Side-chain preferences of a minibinder against a YfbU family protein

The starting design is a 66-residue minibinder that lays two helices against a largely helical surface of a YfbU family protein from Moellerella wisconsensis. All structures and binding effects described here come from prediction, not measurement.

Target sequence: MKLTPIEKLQLLMLCDIYKQSNIQGNFNPQLIEDAIRSGNSWVIEENYASLINQPDIDDNKVALVFQILAMYRTIKSSYDKLSEADKQRLSEKLQPFGREKDLQFCGFDANLEADYFSIANMLKKSKRFIEITGLDSDSHTLMLPTYQKMLTVYTPLFNTRHMAEKLSVDDLIRIFSIRYESH

Starting binder sequence: MSSRRIRLRDLLRDPRPDSPAARIVRDVFGVGLDDEISERLARIIRAFLPLVMGPEEAARQLRPPR

Co-folded model of the target and the binder:
């Protein structure tokens, strides 16, 4: 770790403030101060590497989660406007996984899709897509392949002008039926 | 150092409120043409639009990055 003279001064002042504030957290201000004063800034990196070197999530992953959730927003608004007859027809065509709960966003696998799980959780915390349940749900199974299959059907159904246009019951049947098609 | 001030209109070739890209971004991200956005959000929008409108249409809607 290389620190400029200004960064060293700022950290020393922050360490003094931190020590006076009785904050109980994950940082050791005395260690940081001693490391800077002695020219051993490598100690800071050794103790905090997982925090300070954490790579940012790829912007393309964030964009894909937005696309998936925009699809589910349209699905929810379209489903809520279906007649009872159309809801019943949808349920029958998608048996045994055609109930309203089976059509909701399922989250991501917290272990195998950790970045995507993290993105959806942060969207919930930032109060985006609040109408979608399950933003913080651990699916305990890979969901990205399923969502991407659904997107292959969904994306052609809308041009760029009609993001607010509702899906028909037949559109919904097509989107959800692909969940179980193998390639 | 202060971050650059970018508005959504700065990303778009056609900065009208009813353009296809402007409508999509408003609906999905809650961002209007005159809203300030971070450089990171701008990159996310640039990654998002090809996914929903296709790469050729997105290229017609977006100004190239600097």
């Amino acid at each position: 770790m290389k620190l400029t003279p200004i960064e060293k001064l700022q950290l020393l002042m922050l360490c003094d403030i931190y020590k006076q504030s009785n904050i109980q957290g994950n940082f050791n201000p005395q260690l940081i101060e001693d490391a800077i004063r002695s020219g051993n800034s490598w100690v800071i990196e050794e103790n905090y590497a997982s925090l300070i070197n954490q790579p940012d999530i790829d912007d393309n992953k964030v964009a894909l989660v937005f696309q998936i959730l925009a699809m589910y927003r349209t699905i929810k608004s379209s489903y809520d406007k279906l007649s009872e007859a159309d809801k019943q027809r949808l349920s029958e065509k998608l048996q045994p996984f055609g109930r309203e709960k089976d059509l909701q966003f399922c989250g991501f696998d917290a272990n195998l899709e950790a970045d995507y799980f993290s993105i959806a959780n942060m969207l919930k915390k930032s109060k985006r897509f609040i109408e979608i349940t399950g933003l913080d749900s651990d699916s305990h199974t890979l969901m990205l392949p399923t969502y991407q299959k659904m997107l292959t059907v969904y994306t052609p159904l809308f041009n760029t002008r009609h993001m607010a246009e509702k899906l028909s019951v037949d559109d919904l049947i097509r989107i959800f039926s692909i969940r179980y098609e193998s390639h | 150092m202060s971050s650059r001030r970018i508005r959504l209109r700065d990303l778009l070739r056609d900065p009208r409120p009813d353009s296809p890209a402007a409508r999509i971004v408003r609906d999905v991200f809650g961002v209007g043409l005159d809203d300030e956005i971070s450089e990171r959000l701008a990159r996310i929008i640039r990654a998002f639009l090809p996914l929903v409108m296709g790469p050729e249409e997105a290229a017609r809607q977006l100004r190239p990055p600097r």

From the binder's first helix, Val28 and Phe29 rest on target Phe66, while Pro20 and Ile24 reach target Thr160. From the second, Ile44, Phe48 and Leu51 line the target helix around Ala63 and Gln67, and Arg40 and Arg43 form salt bridges with target Asp59. Each variant is compared with the template, the best design up to that point.

The L51I mutation is predicted to reduce affinity sharply. In the second helix, Leu51 packs against target Ala63 and Gln67 and hydrogen-bonds to Gln67 through its backbone; with isoleucine, the binder cannot be placed with confidence. Isoleucine branches closer to the backbone, which may suit this helical site poorly.

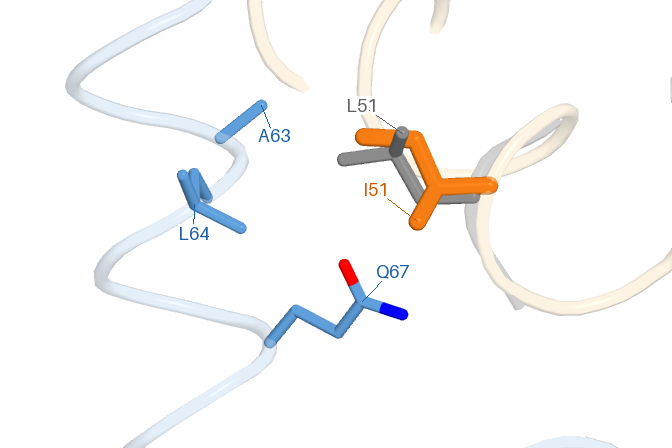
L51I beside target Ala63, Leu64 and Gln67, with the old side chain in gray, the new one in orange and target residues in blue. These views use one predicted model apiece and draw its polar contacts as dashes; the text counts only contacts that most of the models share.

The computed effect of V28S on binding is unfavorable. Val28 covers target Phe66 and Ala70, whereas the serine variant has no reliable pose. A small hydroxyl group is probably a poor partner for this nonpolar patch.

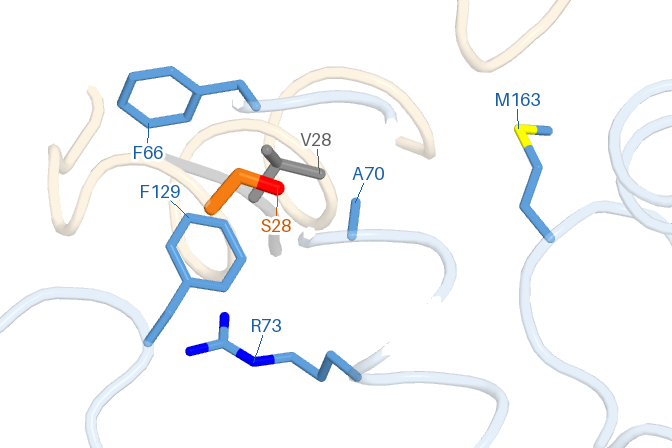
V28S with target Phe66, Ala70 and Arg73.

Adding D27Y should make binding tighter. Asp27, in the first helix, offers only a backbone hydrogen bond to target Arg73. Tyrosine keeps it, packs against target Arg73, Phe158 and Met163, and hydrogen-bonds to Thr74. Elsewhere, binder Val52 gains a backbone bond to target Asn159, while Pro20 and Ile24 leave target Thr160 and Arg40 stops packing on target Asp56. A ring with a polar tip seems well matched to this mixed surface, and the variant becomes the template.

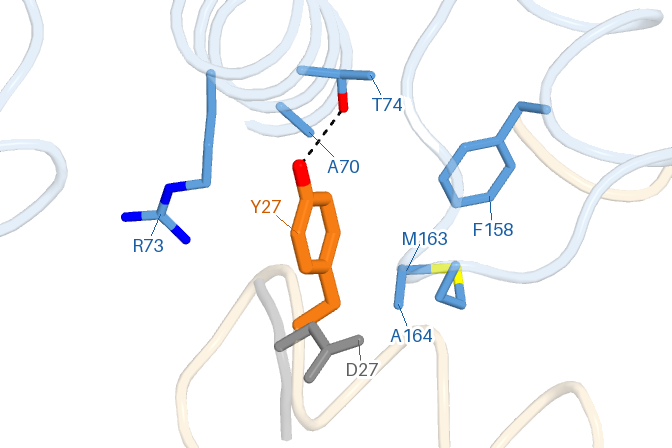
D27Y among target Arg73, Thr74, Phe158 and Met163.

I37L is classed as strongly affinity-reducing in the predictions. Ile37 lies in a binder loop and has no lasting contact with the target, yet leucine leaves the binding mode uncertain. The contacts do not explain this; the residue may support the binder's own fold.

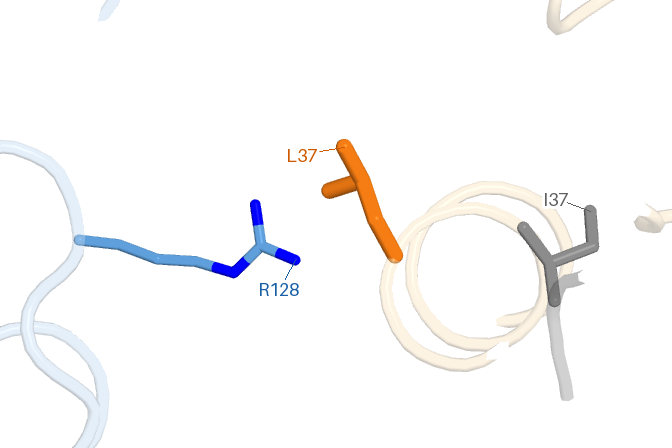
I37L, overlaid on the earlier design's pose, with target Arg128.

For R40S, the predicted effect is favorable. Arg40 packs and forms a salt bridge with target Asp59 and hydrogen-bonds to the backbone of target Ile57. Serine keeps none of these, and binder Ile44 also loses touch with Asp59. Lost contacts cannot by themselves account for the gain, though they suggest that this arginine is dispensable. R40S joins D27Y in the template.

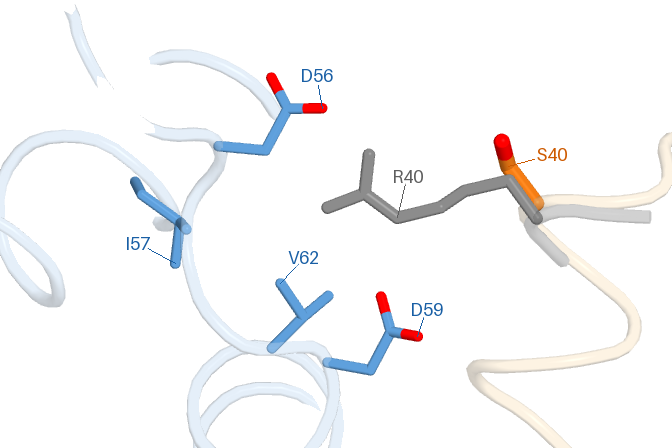
R40S near target Asp56, Ile57 and Asp59.

Introducing Y27I should weaken binding greatly. Isoleucine retains the backbone bond to target Arg73 and touches Met163, but gives up tyrosine's packing on Arg73 and Phe158 and its hydrogen bonds to Thr74. Nonpolar bulk alone appears insufficient here.

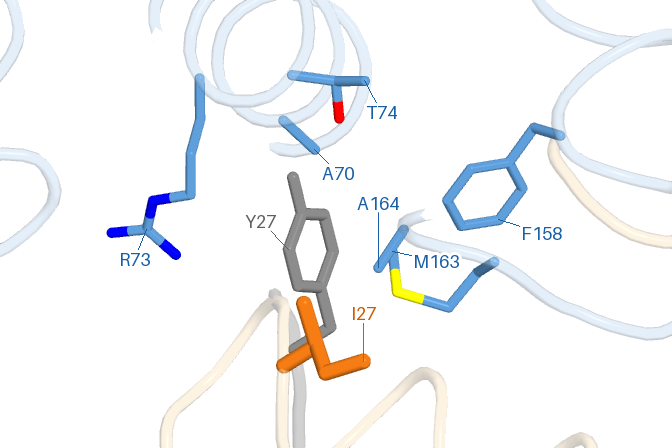
Y27I with target Arg73, Thr74, Phe158 and Met163.

R43T is modelled as affinity-reducing. Threonine still touches target Asp59 but cannot replace the salt bridge made by Arg43. With Arg40 gone, this is the binder's only charge pairing with that aspartate, which may explain the cost.

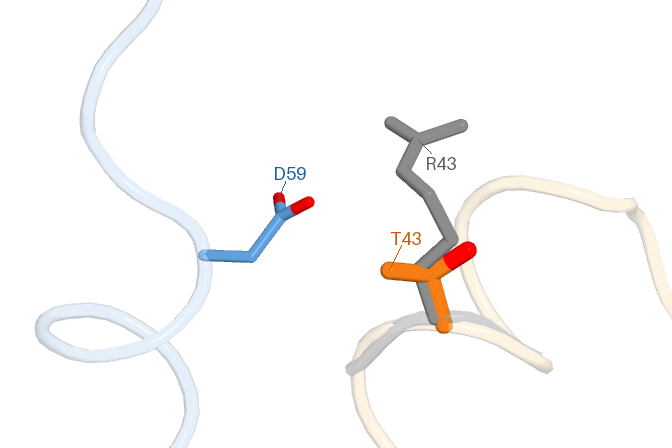
R43T opposite target Asp59.

M53R has essentially no computed effect on binding. Met53, in the second helix, only grazes target Asn159. Arginine hydrogen-bonds to it, and binder Leu51 picks up target Leu64, but the additions bring no clear benefit and the template keeps methionine.

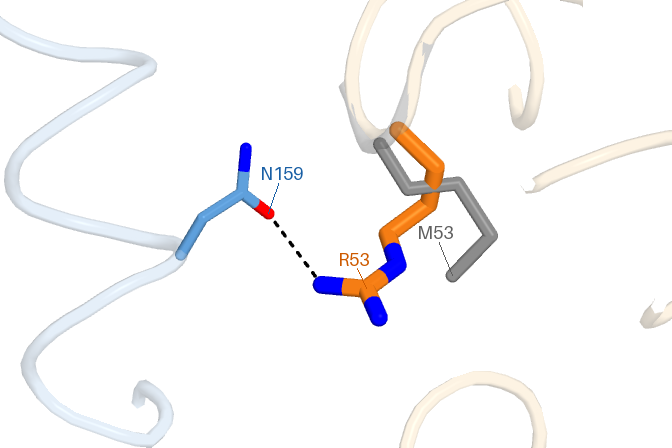
M53R beside target Asn159.

With Y27R, binding is expected to be weaker. Arginine preserves the backbone bond to target Arg73 and a hydrogen bond to Thr74, and reaches Glu165, but loses the packing on Arg73 and Phe158. Isoleucine loses the same packing and the Thr74 bonds too, and fares worse still, suggesting that both the ring and the hydroxyl of tyrosine matter.

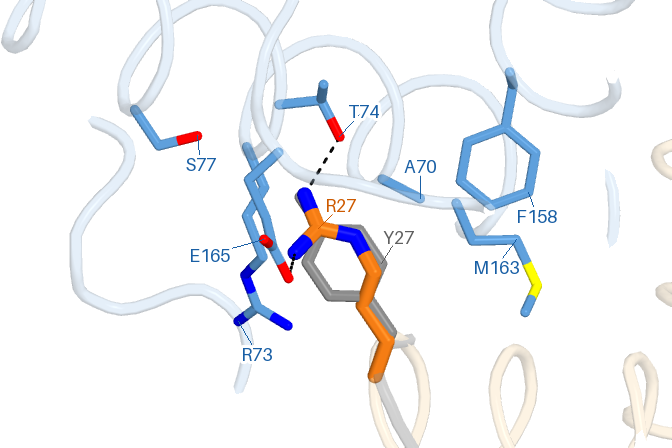
Y27R among target Arg73, Thr74, Phe158 and Glu165.

The predictions class I44F as severely affinity-reducing. Ile44 sits against target Val62 and Phe66, and no dependable pose emerges with phenylalanine. The rigid ring is probably too large for the space between the helices.

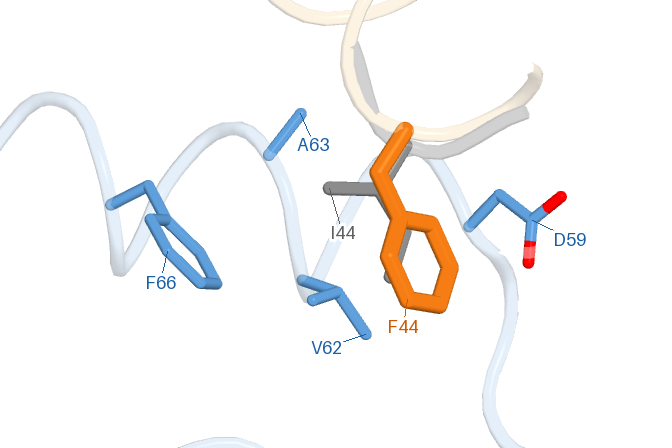
I44F facing target Val62, Ala63 and Phe66.

The modelled effect of R43K is unfavorable. Lysine keeps the positive charge but scarcely reaches target Asp59, so the salt bridge disappears, and binder Tyr27 loses its packing on target Phe158. Together with R43T, this points to a need for arginine's reach and its broad guanidinium group.

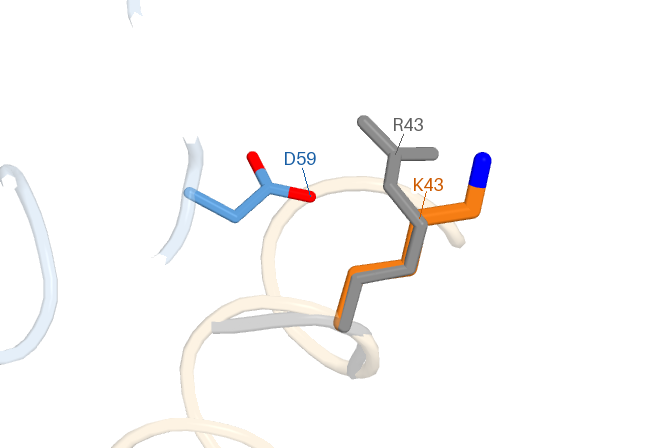
R43K opposite target Asp59.

L51W should loosen binding. Tryptophan still packs against target Gln67 but lacks leucine's contact with Ala63 and its backbone bond to Gln67. Since neither an isomer nor a larger ring matches leucine, shape seems to count for more than hydrophobicity alone.

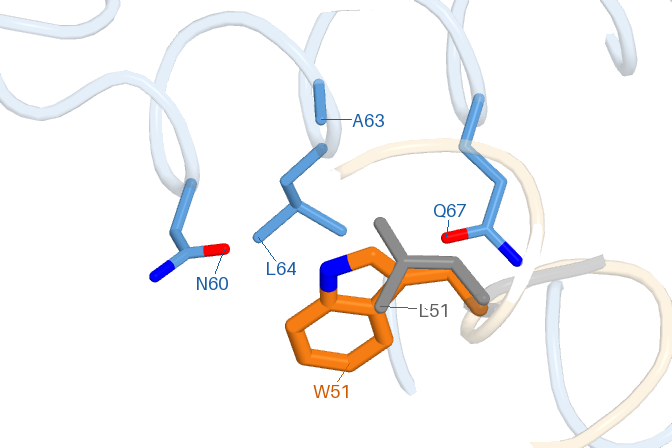
L51W alongside target Ala63, Leu64 and Gln67.

F29Y falls among the mutations predicted to reduce affinity. Both rings pack on target Phe66, and both residues bond through the backbone to target Arg128, so the contacts leave the loss unexplained. The added hydroxyl may be awkward to bury.

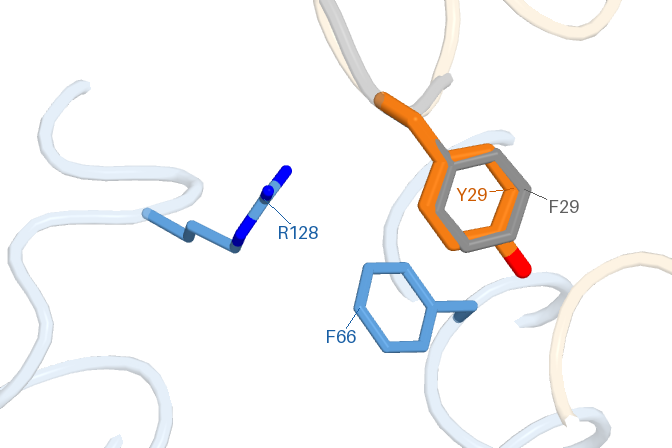
F29Y with target Phe66 and Arg128.

The calculated effect of L41N is unfavorable. Leu41, in the second helix, just brushes target Arg128, and asparagine makes no persistent contact. Binder Val28 gains a backbone bond to Arg128, while Leu51 stops packing on target Gln67. These distant shifts hint that Leu41 helps position the binder's helices.

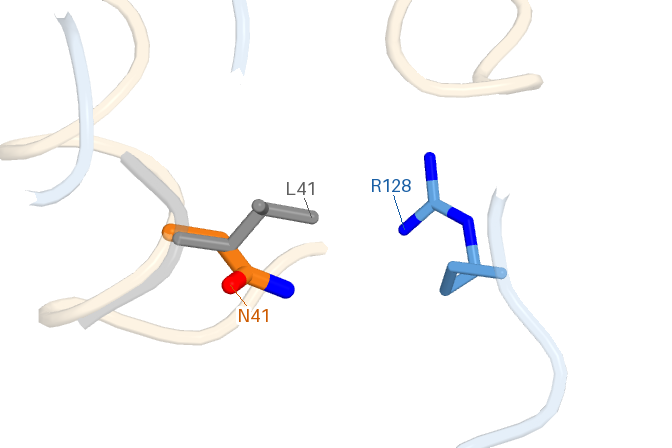
L41N near target Arg128.

Adding L41P is expected to weaken binding. Proline also loses the faint contact with target Arg128. Binder Arg43 and Ile44 now pack on target Asp59, but Tyr27 loses its bond to the backbone of target Thr74. Proline and asparagine both favor helices less than leucine and offer less nonpolar surface, which could explain both results.

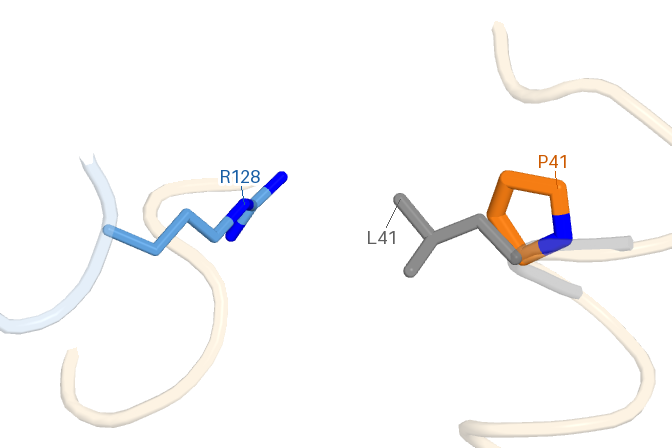
L41P near target Arg128.

V52A is computed to be affinity-enhancing. Alanine gives up valine's packing on target Phe158 but keeps the backbone bond to Asn159. Next door, binder Leu51 trades its contacts with target Gln67 for packing on Leu64. The smaller, helix-favoring residue may let this stretch settle more comfortably, and the mutation enters the template.

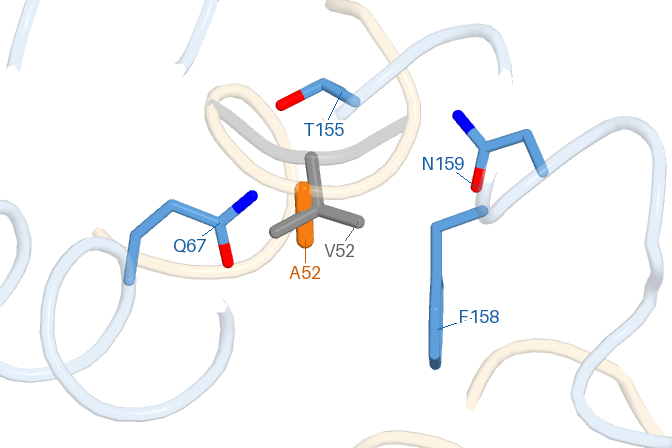
V52A with target Gln67, Phe158 and Asn159.

The predicted effect of I24V is roughly null. Ile24 packs on target Phe158 and Met163, and the shorter valine retains only Phe158. Its reach to Met163 therefore seems to matter little, and the template stays unchanged.

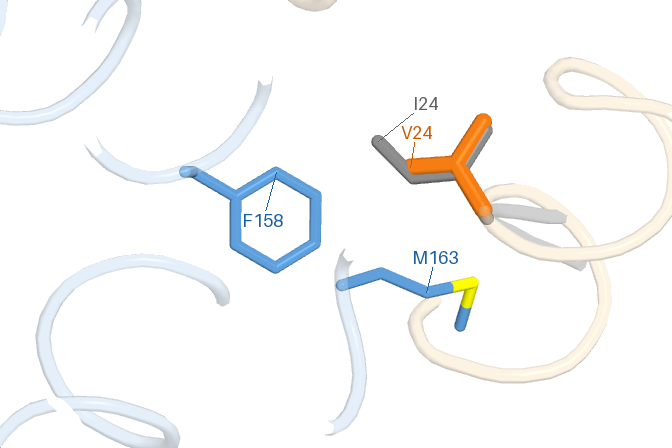
I24V beside target Phe158 and Met163.

The best design overall carries D27Y, R40S and V52A. It is predicted to bind far better than the starting design, and its interface is modelled with confidence.

Final binder sequence: MSSRRIRLRDLLRDPRPDSPAARIVRYVFGVGLDDEISESLARIIRAFLPLAMGPEEAARQLRPPR

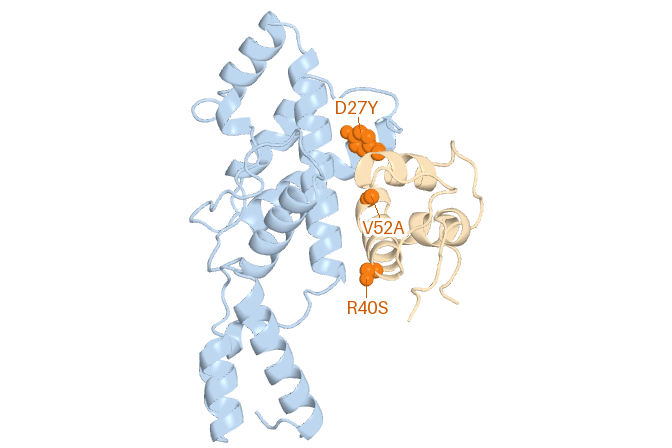
The final complex, with the target in pale blue, the binder in pale orange and the side chains that differ from the start as orange spheres.

The predictions favor a binder that covers target Phe66 and its neighbors with closely fitted nonpolar side chains: Val28, Phe29, Ile44 and the untested Phe48, with Leu51 against target Ala63 and Leu64. On one flank they favor tyrosine at binder position 27, packing on target Arg73, Phe158 and Met163 while hydrogen-bonding to Thr74. On the other they favor arginine at position 43, paired with target Asp59. Small residues do better than the originals at binder positions 40 and 52, the latter bonding to target Asn159 through its backbone, while positions 24 and 53 tolerate the substitutions tried.

The changes they disfavor are hydroxyl groups at binder positions 28 and 29, larger rings at 44 and 51, isoleucine at 51, and replacement of Tyr27 or Arg43, even by a residue of similar character. Binder Ile37 and Leu41 are also best retained, although they make little or no contact with the target.